Engineer: The target is a bacterial DUF2267 domain-containing protein.

Target sequence: MPVPVEYQRASDDFYRYLIDARDTAGLWSTHVTYTMTQGVFQTFRRRLSTEDAIAFANVLPICLKALFVTDWNTNEPQKPFETREEMTKEVKSLRREHNFSTETAIRDVATVLRRYVDEEAFDRVLAQLPDGAFDFWEV

Starting minibinder: SRKLYILKRRFKSLKDHPAYLRKRYKDLKYSELVKRLFKEIEEAIAEIDKLVKIEDVEGTEIVLDQAADKQAALWFQLIKEKKAEEAQ

The predicted pose of the binder on its target:
Amino acid sequence: MPVPVEYQRASDDFYRYLIDARDTAGLWSTHVTYTMTQGVFQTFRRRLSTEDAIAFANVLPICLKALFVTDWNTNEPQKPFETREEMTKEVKSLRREHNFSTETAIRDVATVLRRYVDEEAFDRVLAQLPDGAFDFWEV
Amino acid sequence: SRKLYILKRRFKSLKDHPAYLRKRYKDLKYSELVKRLFKEIEEAIAEIDKLVKIEDVEGTEIVLDQAADKQAALWFQLIKEKKAEEAQ
């Protein structure tokens, strides 16, 4: 029995995302781009309830959905949405040994991610999330 | 070209990375593997500098991708060796 197409192509689609994000951000490798994407996801996730985070994850491609939930500590206190500058500092502070995220990390991840989702579905889920969620992904 | 522009941005972000790692891990006694990886990456950066100046797009991409792979290997090796030293 064949697996659904999105699962069959999941790793190739993830690599295409990583190359696209690497080139958009001007990073030297997909390894550091992976870390930047994870930092943006962790920063965004901290502003959501578990229920809201799952609703958002459901519009992501398979491997990005997996990355979004990786290393999730649901016991951490929820944070309010802040300015992009403040949240970018948070992105840059995560995984200190591996983090070379740029000052434009949130914008660059948002720009590229929107090319790999159903953008109408993406905007609809963001509109149902707390204030600040839509603006977080605005490019 | 647009490809050369993208490669130049990637190179700019890589160029100072060996110095950053030397500073970050200045107290670590480097293994021969770490010393070799640093040397190879620094040599690759010098080569990329030349290739960019003559606008050799294909050559730049090849050397840059190889240097990026070696930088990833160096990065993980430094973390591994730091952890081993701290465990003593």
């Amino acid at each position: 029995m064949p697996v659904p197409v999105e699962y069959q192509r999941a790793s190739d689609d993830f690599y295409r995302y990583l190359i696209d994000a690497r080139d958009t951000a001007g990073l030297w490798s997909t390894h550091v781009t992976y870390t930047m994407t994870q930092g943006v996801f962790q920063t965004f996730r901290r502003r959501l309830s578990t229920e809201d985070a799952i609703a958002f994850a459901n519009v992501l491609p398979i491997c990005l959905k997996a990355l979004f939930v990786t290393d999730w500590n649901t016991n951490e206190p929820q944070k309010p949405f802040e300015t992009r500058e403040e949240m970018t500092k948070e992105v840059k502070s995560l995984r200190r040994e591996h983090n070379f995220s740029t000052e434009t990390a949130i914008r660059d991840v948002a720009t590229v991610l929107r090319r790999y989702v159903d953008e109408e579905a993406f905007d609809r889920v963001l509109a149902q999330l707390p204030d600040g969620a839509f603006d977080f992904w605005e490019v | 070209s647009r490809k050369l522009y993208i490669l130049k941005r990637r190179f700019k972000s890589l160029k100072d990375h060996p110095a950053y790692l030397r500073k970050r891990y200045k107290d670590l006694k480097y293994s021969e593997l770490v010393k070799r990886l640093f040397k190879e990456i620094e040599e690759a950066i010098a080569e990329i500098d030349k290739l960019v100046k003559i606008e050799d797009v294909e050559g730049t991409e090849i050397v840059l991708d190889q240097a990026a792979d070696k930088q990833a290997a160096l990065w993980f090796q430094l973390i591994k060796e730091k952890k081993a030293e701290e465990a003593q």

Analyst: Every structure and outcome here is a computed prediction, not a measurement.

Engineer: Does Ser13Gln, in the binder's first helix, sacrifice binding strength?

Analyst: Yes, predicted strength falls. Serine hydrogen-bonds to the backbone of target Gly26 and Trp28, both in a loop. The longer glutamine keeps the Gly26 bond and lies against target Leu27 and Trp28, but loses the Trp28 bond, which may explain the drop.

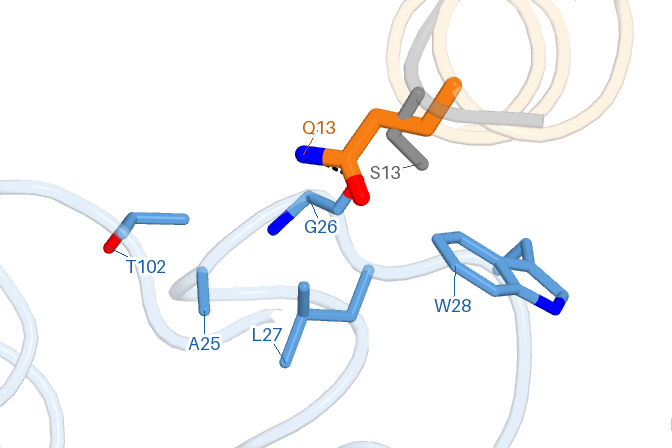
Ser13Gln, with the old side chain gray, the new one orange, and target residues including Gly26, Leu27 and Trp28 blue. These views use one predicted model apiece and draw its polar contacts as dashes; the text counts only contacts that most of the models share.

Engineer: Is the Arg10Leu mutant's binding stronger or weaker?

Analyst: Much weaker, by prediction. Arg10, in the first helix, rests against target Arg22, Leu27 and Trp28 and hydrogen-bonds to the Trp28 backbone. Leucine removes a positive charge near Arg22, but its side chain cannot make that bond. The mutant has no reliable bound position, so this explanation is an inference.

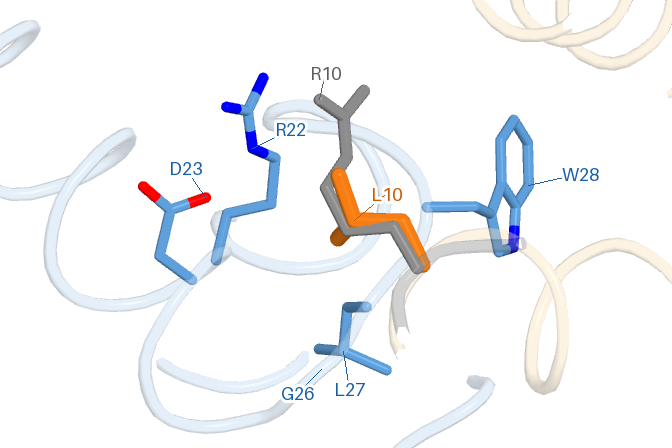
Arg10Leu beside target Arg22, Leu27 and Trp28.

Engineer: How does Arg9Ser/Arg10Leu change affinity?

Analyst: It probably lowers it sharply, and the prediction cannot place the binder confidently. Binder Arg9 normally hydrogen-bonds to the backbone of target Thr24 and touches Gly26. Serine is likely too short for that, and it does not rescue Arg10Leu.

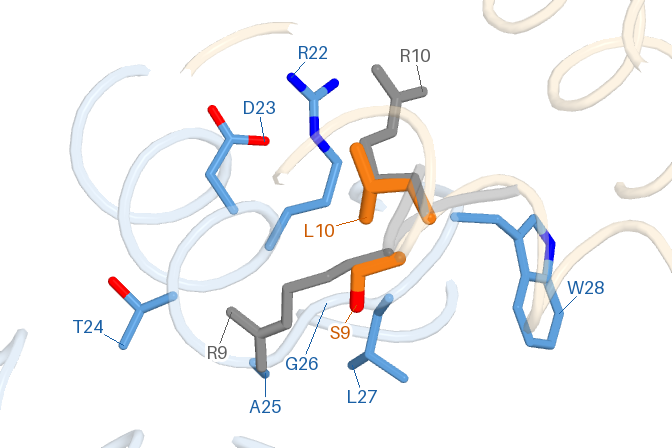
Arg9Ser/Arg10Leu overlaid on the incumbent's pose, with target Arg22 through Trp28.

Engineer: Explain what Arg9Glu/Arg10Glu does to binding.

Analyst: It severely impairs predicted binding, leaving no dependable pose. A negative charge might seem suited to target Arg22, but both binder arginines bond to the target's backbone, and glutamate cannot donate hydrogen bonds as they do.

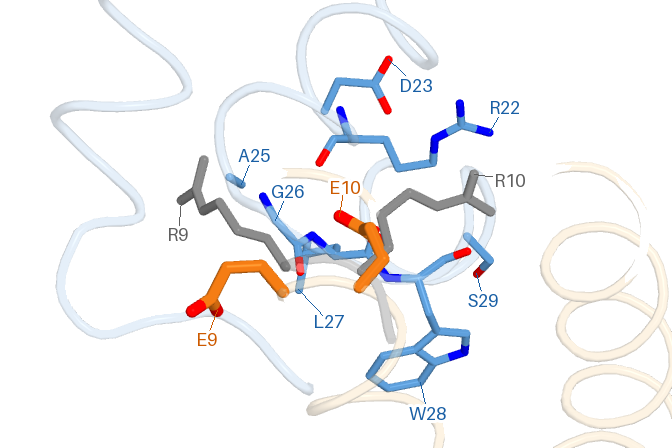
Arg9Glu/Arg10Glu overlaid on the incumbent's pose, near target Arg22, Asp23 and Trp28.

Engineer: Would ordering Phe76Met give me a better binder?

Analyst: No, expect a roughly equivalent one. Phe76, in the third helix, only grazes target His98, and methionine finds no lasting contact. Elsewhere, binder Ser13 loses its bond and packing with target Trp28, at no evident cost. The starting design remains the incumbent.

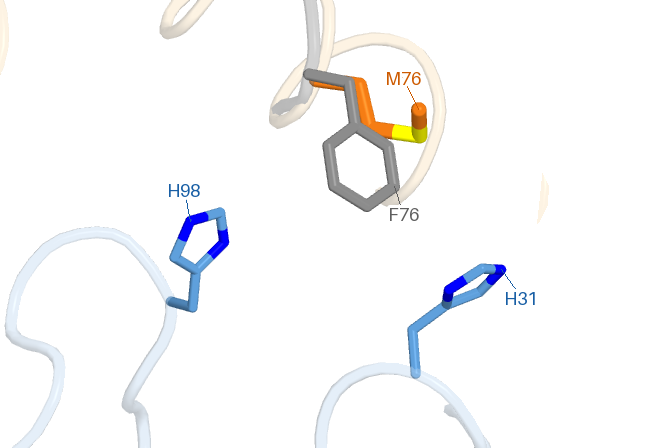
Phe76Met with target His31 and His98.

Engineer: Quick question: does Arg9Leu/Ser13Val improve binding?

Analyst: No, modelled binding is far worse, with no trustworthy placement. Both original side chains hydrogen-bond to the target backbone between Thr24 and Trp28. Neither hydrophobic replacement can do so, though their effects cannot be separated.

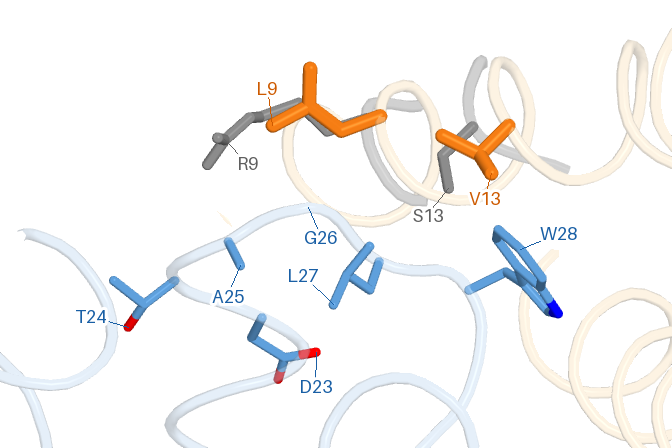
Arg9Leu/Ser13Val overlaid on the incumbent's pose, with target Asp23 through Trp28.

Engineer: Does Tyr20Phe/Ala68Gly sacrifice strength?

Analyst: No, predicted strength is about preserved. In the first helix, phenylalanine meets target Phe100 as tyrosine does, suggesting the hydroxyl is dispensable. In the third, alanine's packing against target Trp28 gives way to glycine's faint contact with Trp28 and Ser29. Neither replacement is kept.

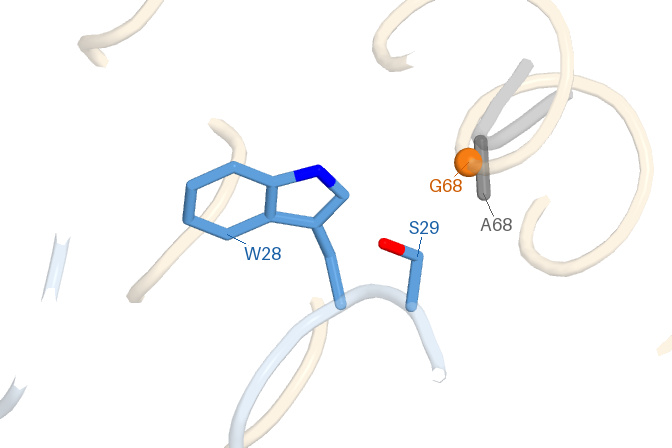
Ala68Gly with target Trp28 and Ser29.

Engineer: Pick the word for Arg10Val/Ala68Ser: stronger or weaker?

Analyst: Weaker, by a wide predicted margin, and the pose is uncertain. Valine cannot reproduce arginine's bond to the target Trp28 backbone, while serine adds polarity where alanine touches that residue. The drop echoes Arg10Leu, but either replacement could contribute.

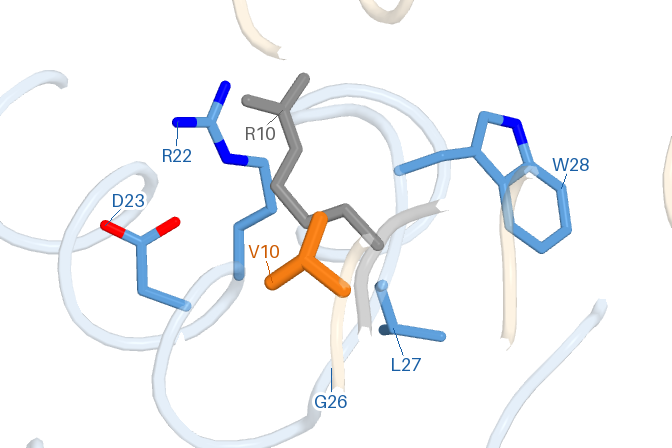
Arg10Val beside target Arg22, Leu27 and Trp28.

Engineer: How does Ser13Glu change affinity?

Analyst: It probably lowers it, and no convincing complex is predicted. Serine's small hydroxyl bonds to the backbone of target Gly26 and Trp28, where a longer, charged side chain may be hard to accommodate.

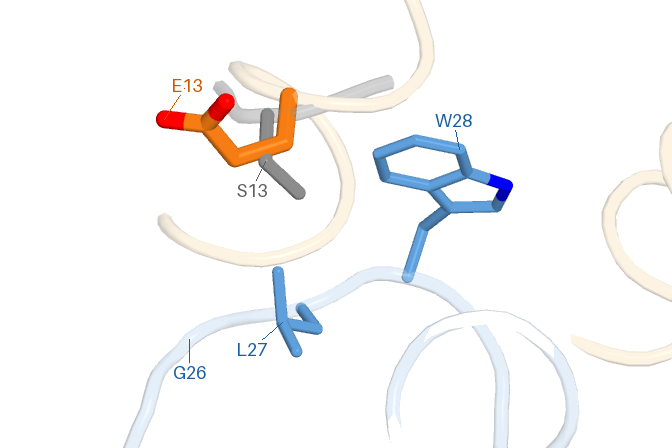
Ser13Glu with target Gly26, Leu27 and Trp28.

Engineer: Explain what Arg9Glu/Leu14Phe does.

Analyst: It greatly impairs computed binding. Glutamate presumably forfeits arginine's bond to target Thr24, and phenylalanine may crowd target Trp28, which Leu14 touches from the binder's first helix. With paired replacements and no settled pose, the cause stays open.

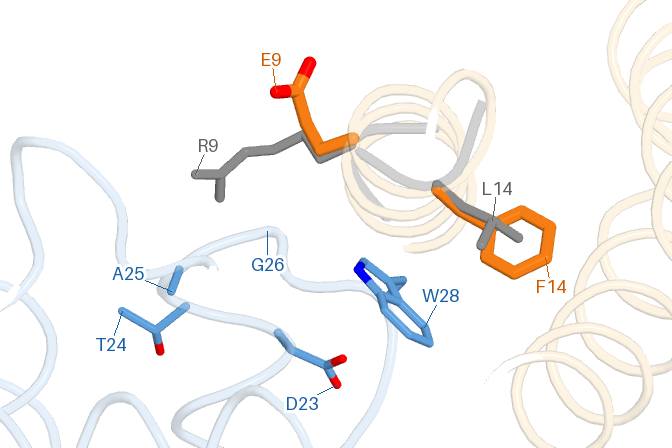
Arg9Glu/Leu14Phe near target Thr24, Gly26 and Trp28.

Engineer: Would Ser13His give me a better binder than I have now?

Analyst: No, a worse one is predicted. Histidine sits against target Gly26 and Trp28 but makes neither of serine's backbone bonds, and its packing apparently does not compensate.

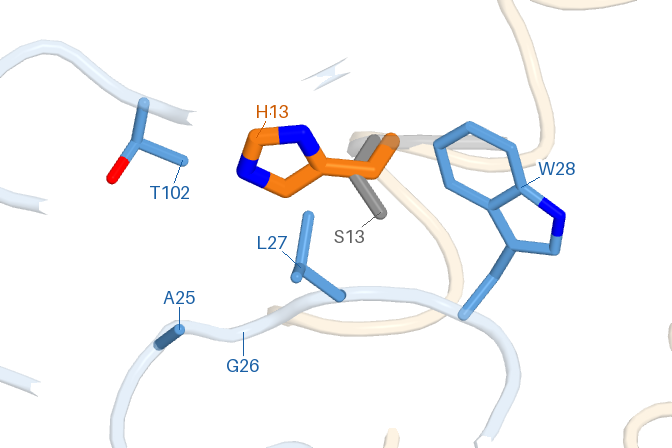
Ser13His beside target Gly26, Leu27 and Trp28.

Engineer: Does Ser13Tyr make it bind better?

Analyst: No, it is expected to bind far worse, and its placement is unresolved. The large ring probably cannot fit where serine nestles against target Gly26 and Trp28.

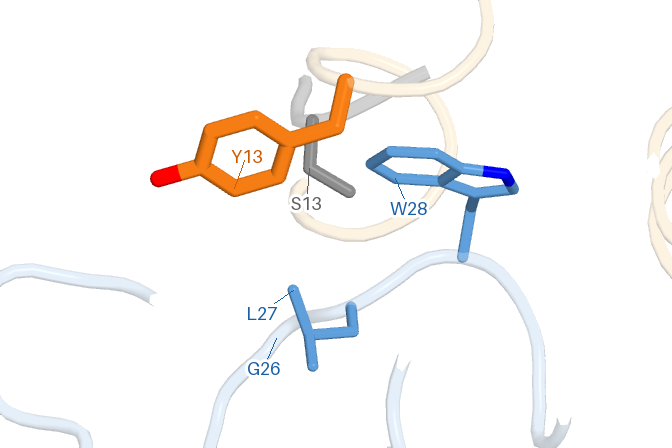
Ser13Tyr with target Gly26, Leu27 and Trp28.

Engineer: Does Gln71Leu, in the third helix, sacrifice strength?

Analyst: No, predicted strength improves, and this mutant becomes the incumbent. Leucine gives up glutamine's hydrogen bond to target Trp28 but still lies against it. Binder Ala72 and Trp75 now touch Trp28 too, and Ser13 reaches target Leu27. Meanwhile, binder Arg10 stops packing against Trp28, and Ser13 loses its bond to target Gly26. A more hydrophobic surround for the tryptophan plausibly outweighs those losses.

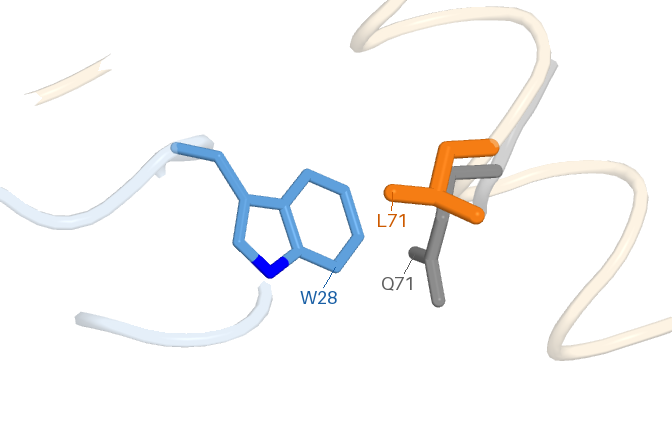
Gln71Leu with target Trp28.

Engineer: With Leu71 in place, is Ser13Gln stronger or weaker?

Analyst: Neither; predicted binding is about equal. Here serine and glutamine both touch target Leu27 and Trp28 and bond to the Trp28 backbone, which may be why the replacement now costs little. The incumbent keeps serine.

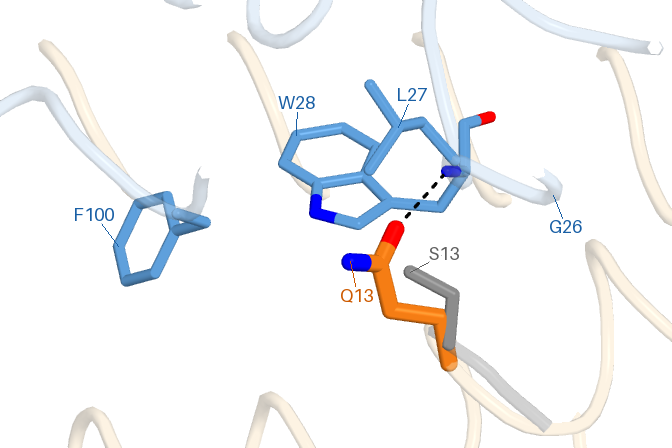
Ser13Gln with target Gly26, Leu27, Trp28 and Phe100.

Engineer: How does Ala72Tyr/Phe76Met change affinity?

Analyst: It is predicted to raise it greatly, and both replacements join Leu71 in the incumbent. Tyrosine contacts target Trp28 and His31 as alanine does, but offers a broad aromatic surface. Phe76 touches target His31 and His98 in this background, while methionine keeps only His98. Binder Arg24 gains a bond to the backbone of target Arg96, although Ser13 loses its Trp28 bond and Trp75 leaves target Val32.

Fuller packing by tyrosine is a plausible cause. However, Phe76Met alone is neutral only as judged on the starting design, so the gain belongs to the pair.

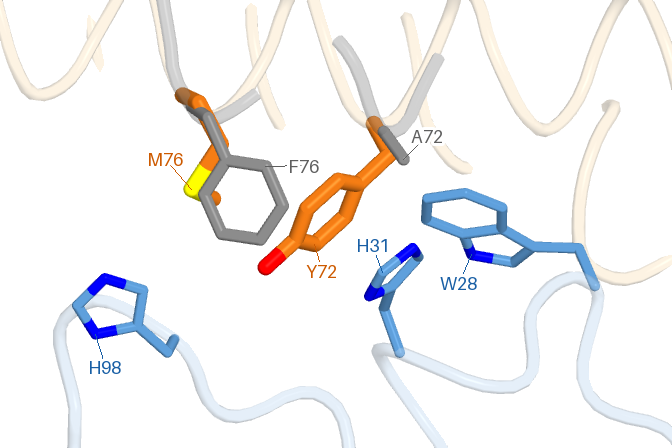
Ala72Tyr/Phe76Met with target Trp28, His31 and His98.

Engineer: Explain what Ser13Gln does to this incumbent.

Analyst: It impairs predicted binding, so serine stays. Glutamine keeps the contacts with target Leu27 and Trp28 and adds a Trp28 backbone bond, but binder Arg24 loses its bond to target Arg96. The longer side chain may shift how the helix sits.

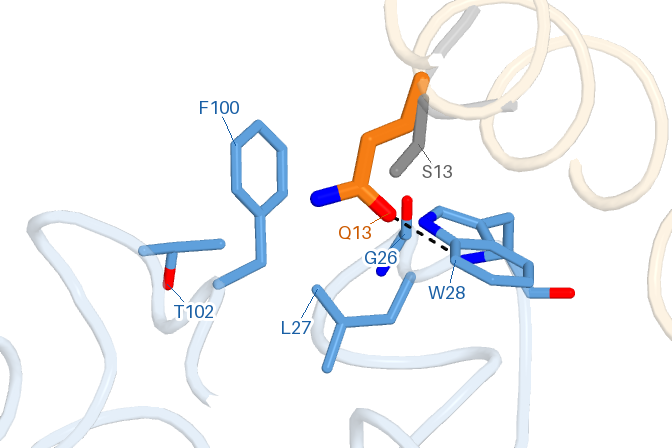
Ser13Gln near target Leu27, Trp28 and Phe100.

Engineer: Which design is best overall?

Analyst: Gln71Leu/Ala72Tyr/Phe76Met, which has a confidently modelled interface and is predicted to bind far better than the start.

Its sequence: SRKLYILKRRFKSLKDHPAYLRKRYKDLKYSELVKRLFKEIEEAIAEIDKLVKIEDVEGTEIVLDQAADKLYALWMQLIKEKKAEEAQ

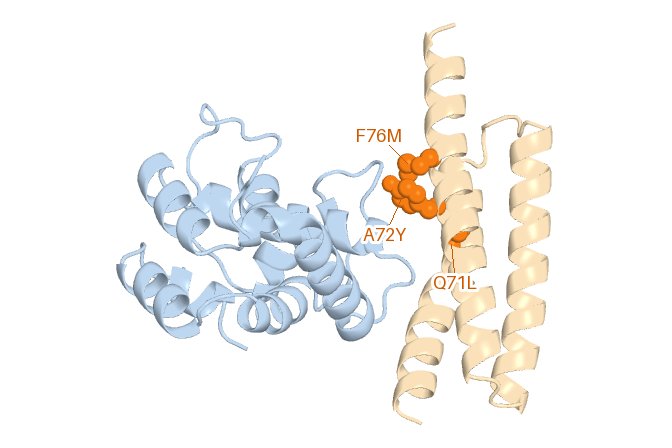
The whole final complex, with the target pale blue, the binder pale orange and the Gln71Leu/Ala72Tyr/Phe76Met side chains as orange spheres.

Engineer: What does this target want from a binder?

Analyst: The predictions favor surrounding target Trp28 with mostly hydrophobic and aromatic side chains: binder Leu14, His17, Ala68, Leu71, Tyr72 and Trp75. The improvements come from the third helix, with leucine at 71, then tyrosine at 72 paired with methionine at 76. Along the target's other contacted loop, binder His17 and an aromatic ring at 20 meet Phe100, Trp75 and Met76 meet His98, and Arg24 and Trp75 bond to the backbone.

They also favor long hydrogen-bond donors at binder positions 9 and 10. Arg10 is preferred despite the like charge of target Arg22, while the case for Arg9 is less direct because it changes only in pairs. At 13 they favor small serine: glutamine at best ties, and histidine, glutamate and especially tyrosine do worse. Above all, they argue against trading these first-helix backbone partners for acidic or hydrophobic side chains.